A protein surface that mixes exposed hydrophobic side chains with charged ones poses a double problem: a binder has to cover the greasy parts without stranding the charges away from water or a partner. The site here, on a bacterial dihydrofolate reductase, was such a surface, and the binder was a nanobody.

Target sequence: MNITLIAAASENSVIGRKGAIPWKLPEDFRHFHVVTTGKPIIMGRKTHESIGRVLPGRRNIVVTRQDMEIDGCEVVHSIEEAIALLERDGVEEACVIGGGEIYAQALPFATHIDLTRVHMDVPNGDAFFPAFSGTEWREVSRQRHEADEEHAVPFTFLLYEKK

Starting nanobody: QWQLVESGGGLVQAGGSLRLSCTASGFSSRIDLMGWYRQTAGNEREWVAFIFSDGEAHYADSVKGRFTISRDNAKNTVYLQMNSLKPEDTAVYYCAATEEGNLFGEHWGQGTPVTVSS

Modelled complex:
């Protein structure tokens, strides 16, 4: 099964600050939908709460240690459990959409990292994308976008594949 | 306030065609993403197709080559041309729209039923 971590992170690896995304990038919004639509998504409870709804047309898998039910979602207690559930059902592709703890826990199992590098530094971030090693990960695609009328900062779509 | 109104559903024989439409009104921001989902009884909604405001379209594998999505930005209307229909395409078809900059804020219509008889 292919497991893709999809994220947008600043130069200093910030993915969130005070529960919000510190940039507005319409092209990254489009990219997220192209990559994730039609695939199961795996997220932490805080990410689900921040979204505030079930994302339709795909399986929503929420990882939490709490013993709870979430209407419209499949609740599991670990990344390993999420993977086992999806593999049992013959799923070929899944996306991990955050947050920082869930990215870090999923990284050992991931086959791809789809990272939007936002070319700015964000001070006082409180959520981060985990570090990953160039000895384990090969960059296979790079597409830079310059700042424009709709994008205040430049950014780069980077695709990595597990070696 | 905002509305998504689907039309064009109905009964059709296998191998036939239908054209669905959905008109958006009352949104406070520009709509960048419009699309179609479908739901059969007892199952979750399934993604069918979506289209961005610049005309870039994407399709589920199950409908590629048979369905075509298009949009008229001036009318805030999205269309789904469904050709070579199969009984498996029987479902309630839902329009979806997402405003620019609202990553997870999909809005949904009430659905239009499509029945494909063998």
């Amino acid at each position: 099964m292919n497991i893709t971590l999809i994220a947008a992170a600043s130069e200093n690896s910030v993915i969130g600050r005070k529960g919000a995304i510190p940039w507005k990038l319409p092209e990254d919004f489009r990219h997220f939908h192209v990559v994730t639509t039609g695939k199961p998504i795996i997220m932490g409870r805080k990410t689900h709460e921040s979204i505030g709804r079930v994302l339709p047309g795909r399986r929503n898998i929420v990882v939490t240690r709490q013993d709870m039910e979430i209407d419209g979602c499949e609740v599991v207690h670990s990344i390993e459990e999420a993977i086992a559930l999806l593999e049992r059902d013959g799923v070929e592709e899944a996306c991990v959409i955050g947050g920082g703890e869930i990215y870090a826990q999923a990284l050992p199992f991931a086959t791809h990292i789809d990272l939007t590098r936002v070319h700015m530094d964000v001070p006082n971030g409180d959520a981060f994308f985990p570090a990953f090693s160039g000895t384990e990960w090969r960059e296979v695609s790079r597409q830079r976008h310059e700042a424009d009328e709709e994008h205040a900062v430049p950014f780069t779509f980077l695709l990595y594949e597990k070696k | 306030q905002w509305q998504l109104v689907e039309s064009g559903g109905g009964l059709v024989q296998a191998g036939g065609s239908l054209r669905l439409s959905c008109t958006a009104s009352g949104f406070s921001s520009r709509i960048d993403l419009m699309g179609w989902y479908r739901q059969t009884a007892g199952n979750e909604r399934e993604w069918v197709a979506f289209i961005f405001s610049d005309g870039e379209a994407h399709y589920a594998d199950s409908v590629k080559g048979r369905f075509t999505i298009s949009r008229d930005n001036a009318k805030n209307t999205v269309y789904l041309q469904m050709n070579s229909l199969k009984p498996e395409d029987t479902a309630v078809y839902y329009c979806a729209a997402t405003e620019e900059g609202n990553l997870f804020g999909e809005h949904w219509g009430q659905g239009t039923p499509v029945t494909v008889s063998s």

All structures and outcomes were computed rather than measured, with each change in binding reflecting how a structure prediction model rated that variant's interface. Residues were numbered sequentially along each chain, not by an antibody scheme.

In the starting model, the nanobody's Leu33, Phe50, Phe52, Leu103 and Phe104 lay against a target helix bearing Phe29, Phe32, His33 and Val34. Binder Asp32 and Asp54 formed salt bridges with that helix's Arg30. Each variant was made from the best design so far, the parent, and compared with it.

H58N with G105V was expected to hurt binding badly. In the parent, binder His58 rested on target Val34, and binder Gly105 grazed target Arg53. The variant could not be placed reliably, so neither the missing ring nor the stiffer backbone could be singled out.

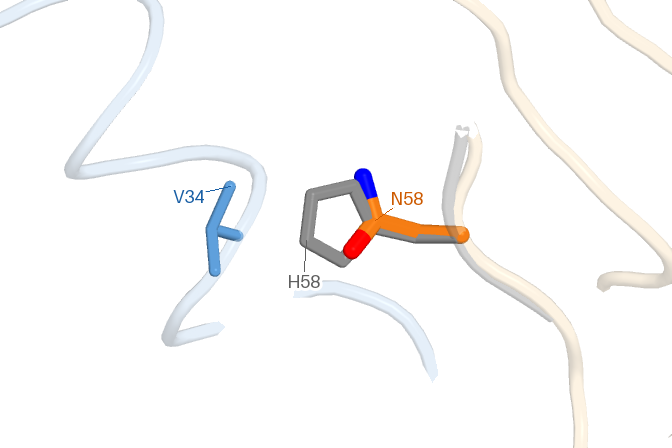
H58N beside target Val34, with the variant laid onto the parent's pose, the old side chain gray, the new one orange and the target blue. Throughout, dashed lines are the polar contacts of just the one model drawn; the text counts only contacts that most of the models share.

E100M with L103R was also expected to hurt greatly. Methionine removed a negative charge near target Glu150, but arginine replaced a leucine seated on target Phe29 and Phe32. No dependable pose emerged, perhaps because a charge was costly to bury there.

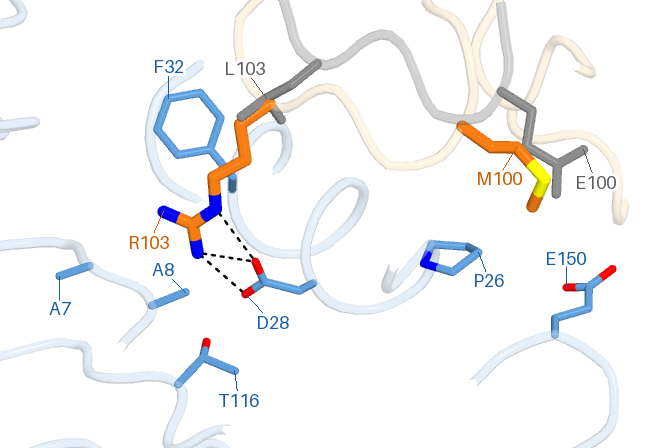
L103R and E100M, with target residues including Asp28, Phe32 and Glu150.

Pairing A57S with F104Y was predicted to hurt severely. Binder Ala57 had no lasting contact, whereas Phe104 nestled among the target's Phe32, Ile51 and Leu55. A hydroxyl may have suited that nonpolar patch poorly, though the pose was too uncertain to tell.

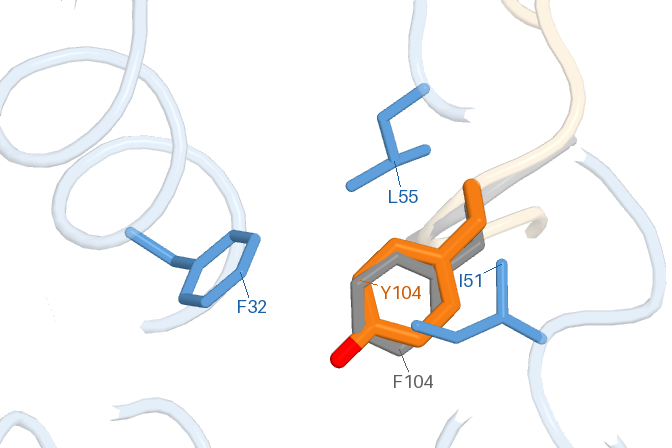
F104Y with target Phe32, Ile51 and Leu55.

L33Y, F50L, L103I and F104V together were expected to hurt a great deal. All four original side chains had leaned on the target helix, and the variant had no trustworthy pose. The replacements were still largely hydrophobic, suggesting that size and shape mattered too.

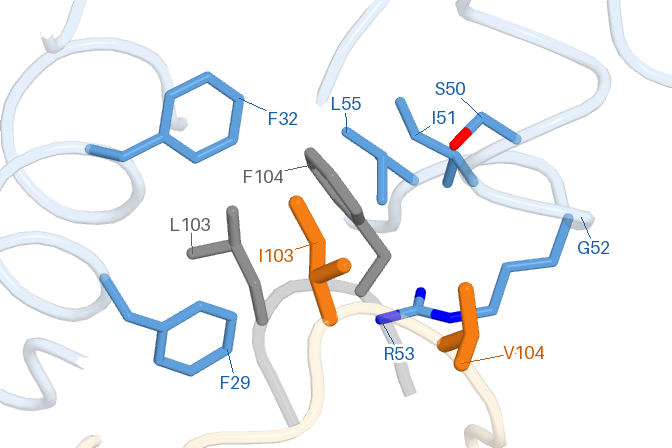
L103I and F104V, with target residues including Phe29, Phe32, Ile51 and Leu55.

D32E with E99G was likewise expected to hurt sharply. Binder Asp32 had paired with target Arg30, while binder Glu99 brushed target Phe29. A longer acid or a looser loop might have been responsible, but the model settled on no convincing arrangement.

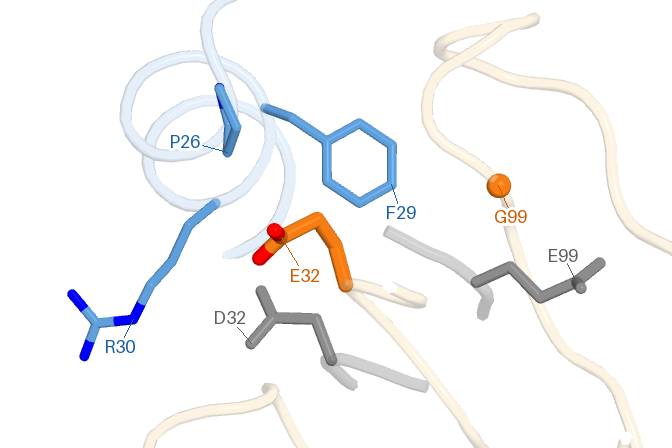
D32E and E99G near target Pro26, Phe29 and Arg30.

E100Y was expected to help greatly, and this variant became the parent. Glu100, in the binder's CDR3 loop, had sat near the like charge of target Glu150. Tyrosine instead lay against target Pro26 and Glu150 and hydrogen-bonded to the latter, which also gained a salt bridge from the binder's own Arg30. One mutation had apparently turned repulsion into attraction.

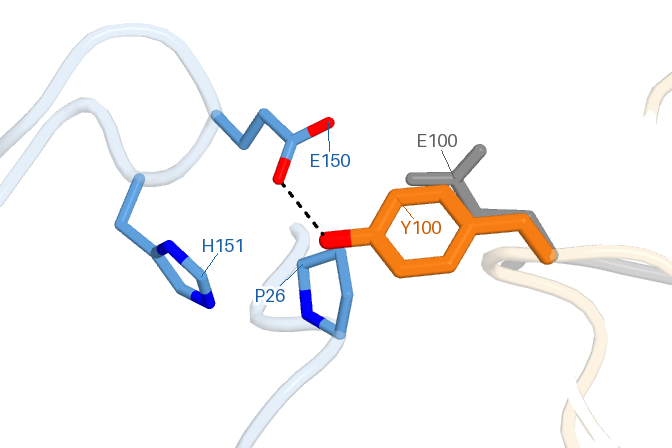
E100Y with target Pro26, Glu150 and His151.

G101E was expected to hurt. The glycine had skimmed target Lys24, Pro26 and Phe29, and glutamate made a salt bridge with that lysine. However, binder Leu103 came off target Phe32, so the new ion pair may have cost more in packing than it returned.

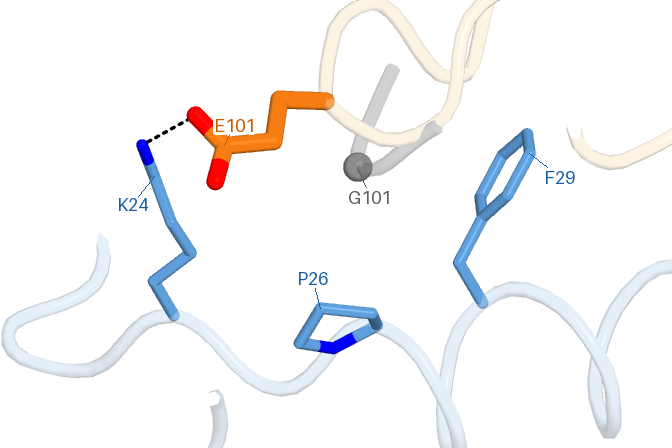
G101E with target Lys24, Pro26 and Phe29.

Combining D32Q, L33H, Y100L and L103Q was predicted to hurt heavily. The new glutamine at 32 and histidine at 33 hydrogen-bonded to the target's Pro26 backbone and His33, respectively. These bonds seemingly could not offset the binder's losses: the Asp32 salt bridge, the Tyr100 contacts and the hold of Phe104 on target Phe32.

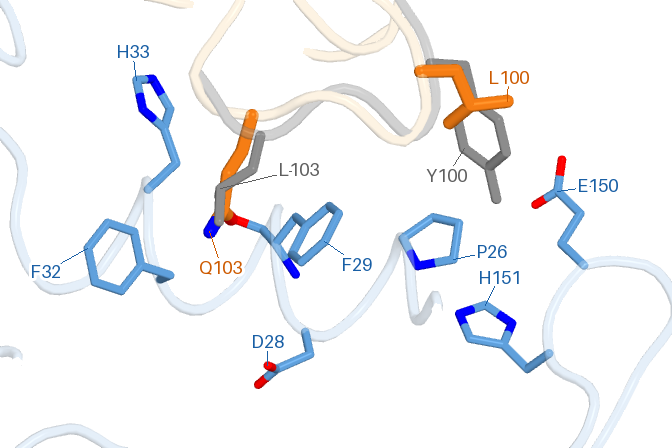
L103Q and Y100L, with target residues including Pro26, Phe29, Phe32 and Glu150.

On its own, D32L was expected to hurt badly. It exchanged a salt bridge with target Arg30 for contact with target Phe29, and binder Glu56 took up the arginine. The cost may have arisen partly in CDR3, where Tyr100 lost its hydrogen bond and Leu103 lost both its contact with target Phe32 and its backbone bond to target His33.

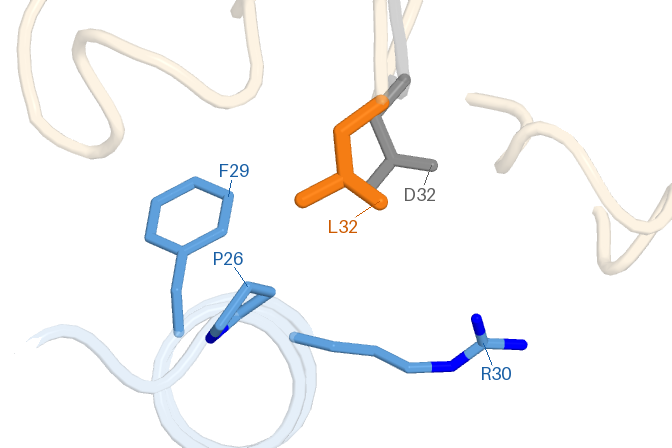
D32L with target Pro26, Phe29 and Arg30.

F104Y with E106R was expected to hurt. The tyrosine kept the phenylalanine's contacts. Binder Glu106, however, had paired with target Arg53 and rested on target Pro56, and its replacement gave up both to sit near target Arg58. The charge reversal was the likelier cause, though it was not tested alone.

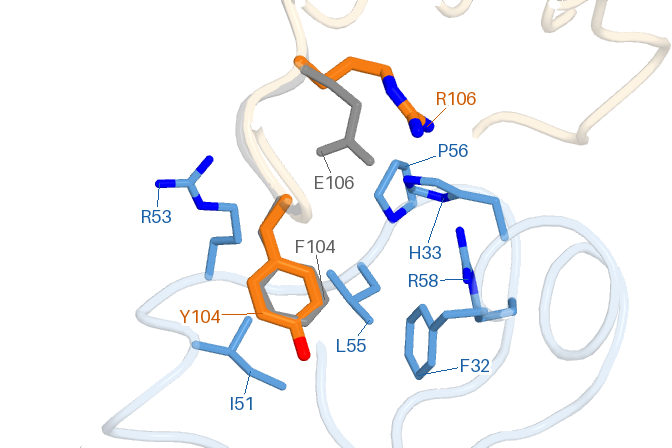
F104Y and E106R, with target residues including Phe32, Arg53, Pro56 and Arg58.

A variant carrying S53W, H58Y, L103Q and E106V was expected to hurt severely. Its placement was unreliable, leaving the cause open. It did remove both the leucine facing the target's phenylalanines and the acid paired with target Arg53.

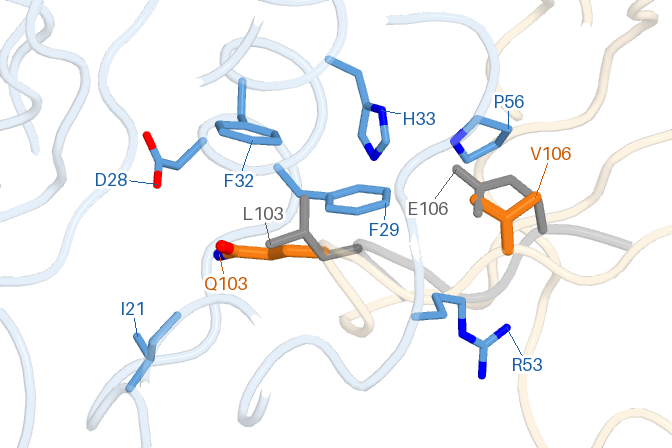
L103Q and E106V, with target residues including Phe29, Phe32, Arg53 and Pro56.

D54N was predicted to hurt. Asparagine only grazed target Arg30, where aspartate had formed a salt bridge, and binder Phe50 slipped off target Val34. Because the amide and acid are nearly the same size, the comparison pointed to charge.

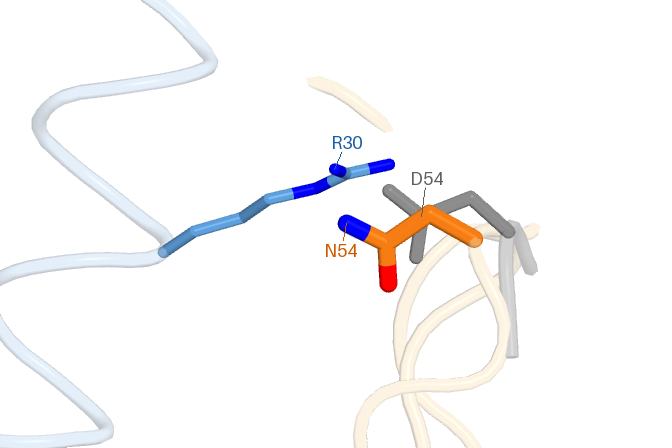
D54N beside target Arg30.

D32Y, H58N, T98Q and Y100R were together expected to hurt greatly. The binder lost side chains that had engaged target Arg30, Val34, Pro26 and Glu150, and no credible pose resulted. An arginine at 100 might have complemented that glutamate, but it did not rescue this combination.

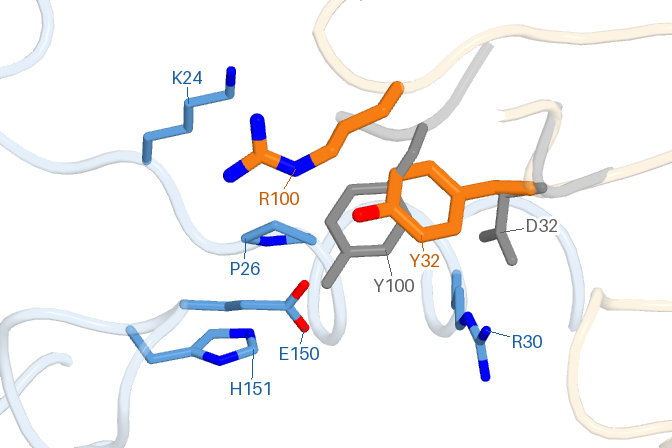
Y100R and D32Y laid onto the parent's pose, near target Pro26, Arg30 and Glu150.

Y100D was expected to hurt sharply. Aspartate made no stable contact where tyrosine had engaged target Pro26 and Glu150. Together with the starting glutamate, this suggested that an acid was a poor substitute for the ring and its hydroxyl.

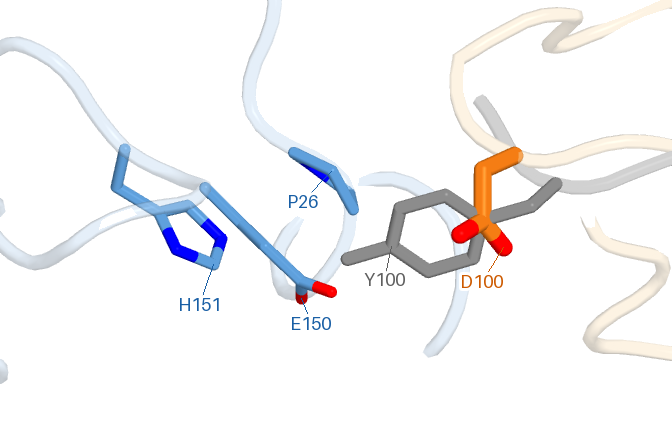
Y100D with target Pro26, Glu150 and His151.

The set D32L, G101S, N102R and G105I was expected to hurt badly. Binder Leu32 again met target Phe29, while the other new side chains touched little or nothing. As with D32L alone, binder Leu103 lost its hold on target Phe32 and His33, and here binder Phe104 also left target Ile51.

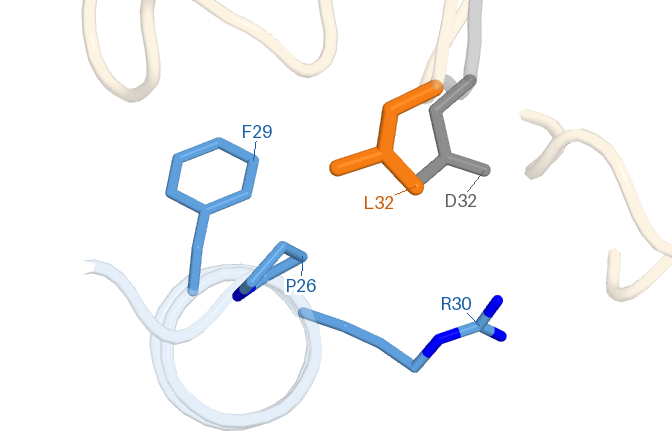
D32L in this variant, with target Pro26, Phe29 and Arg30.

L33N with L103G was predicted to hurt a great deal. Asparagine replaced packing against target His33 with a hydrogen bond, and glycine had no side chain to cover target Phe29 and Phe32. The polar bond probably could not repay the lost hydrophobic burial.

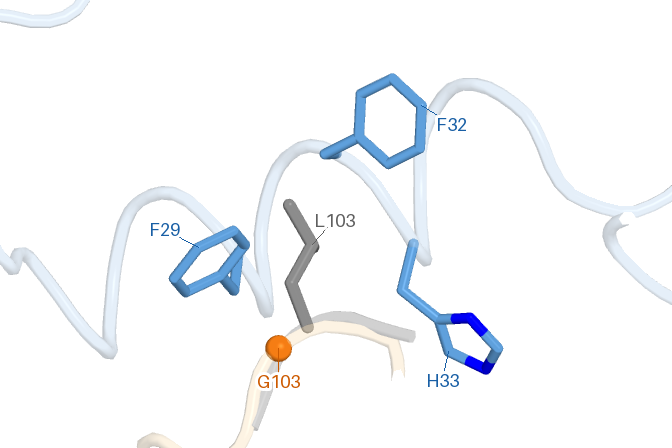
L103G with target Phe29, Phe32 and His33.

The set D32L, G101E, N102E and G105T was expected to help, and all four mutations passed into the parent. Binder Leu32, Leu33 and Thr98 gathered on target Phe29, and binder Glu56 paired with target Arg30. The new CDR3 side chains made little contact, and the losses seen with D32L alone recurred, so the contacts did not explain the gain. Since D32L and G101E had each been unfavorable singly, their effects appeared to depend on context.

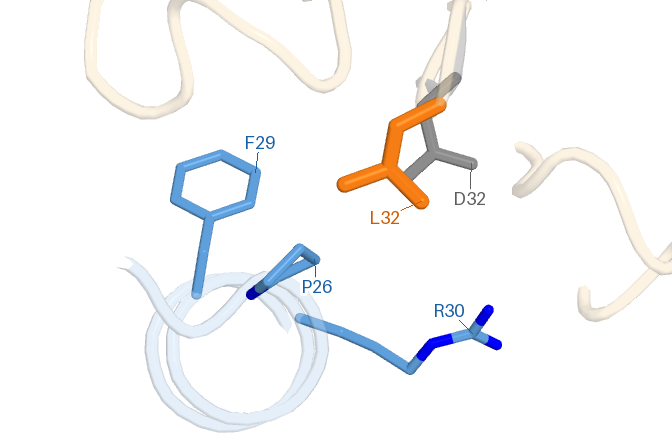
D32L in this combination, beside target Pro26, Phe29 and Arg30.

S53D with E99D was expected to help, and both were kept. Binder Ser53 had no steady partner in the parent, whereas aspartate formed a salt bridge with target Arg30. Neither acid at 99 held a contact, making the new bridge the more plausible explanation, though it was not isolated.

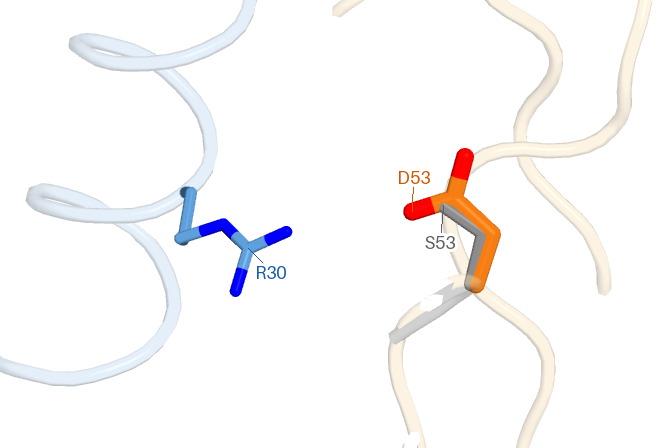
S53D beside target Arg30.

That variant was the best overall and was predicted to bind far better than the start, with a confidently modelled interface. It carried D32L, S53D, E99D, E100Y, G101E, N102E and G105T.

Final nanobody: QWQLVESGGGLVQAGGSLRLSCTASGFSSRILLMGWYRQTAGNEREWVAFIFDDGEAHYADSVKGRFTISRDNAKNTVYLQMNSLKPEDTAVYYCAATDYEELFTEHWGQGTPVTVSS

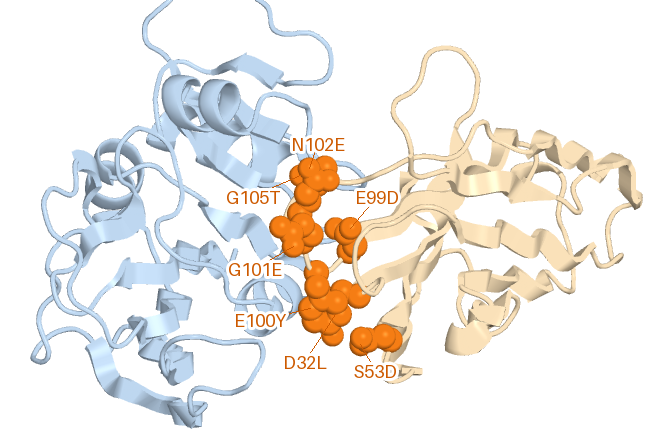
The final complex, with the target pale blue, the binder pale orange and side chains that differ from the start as orange spheres.

The predictions favored a closely fitted hydrophobic cover for the target's Phe29, Phe32, His33 and Val34, supplied by binder Leu33, Phe50, Phe52, Leu103 and Phe104. Framework residues Tyr37, Trp47 and Trp108 extended it onto neighboring target loops. At binder position 100, tyrosine against target Pro26 and Glu150 was strongly preferred to either acid.

Around that core, the predictions favored complementary charges: binder Asp53, Asp54 and Glu56 around target Arg30, binder Glu106 at target Arg53, and binder Arg30 at target Glu150. Binder Leu32 and Glu101, which met target Phe29 and Lys24 in the final model, were favored only as part of one combination. The changes to avoid were an acid at binder position 100, loss of the charge at 54 and, judging from combined mutations, a positive charge at 106 or smaller or more polar side chains in the hydrophobic core.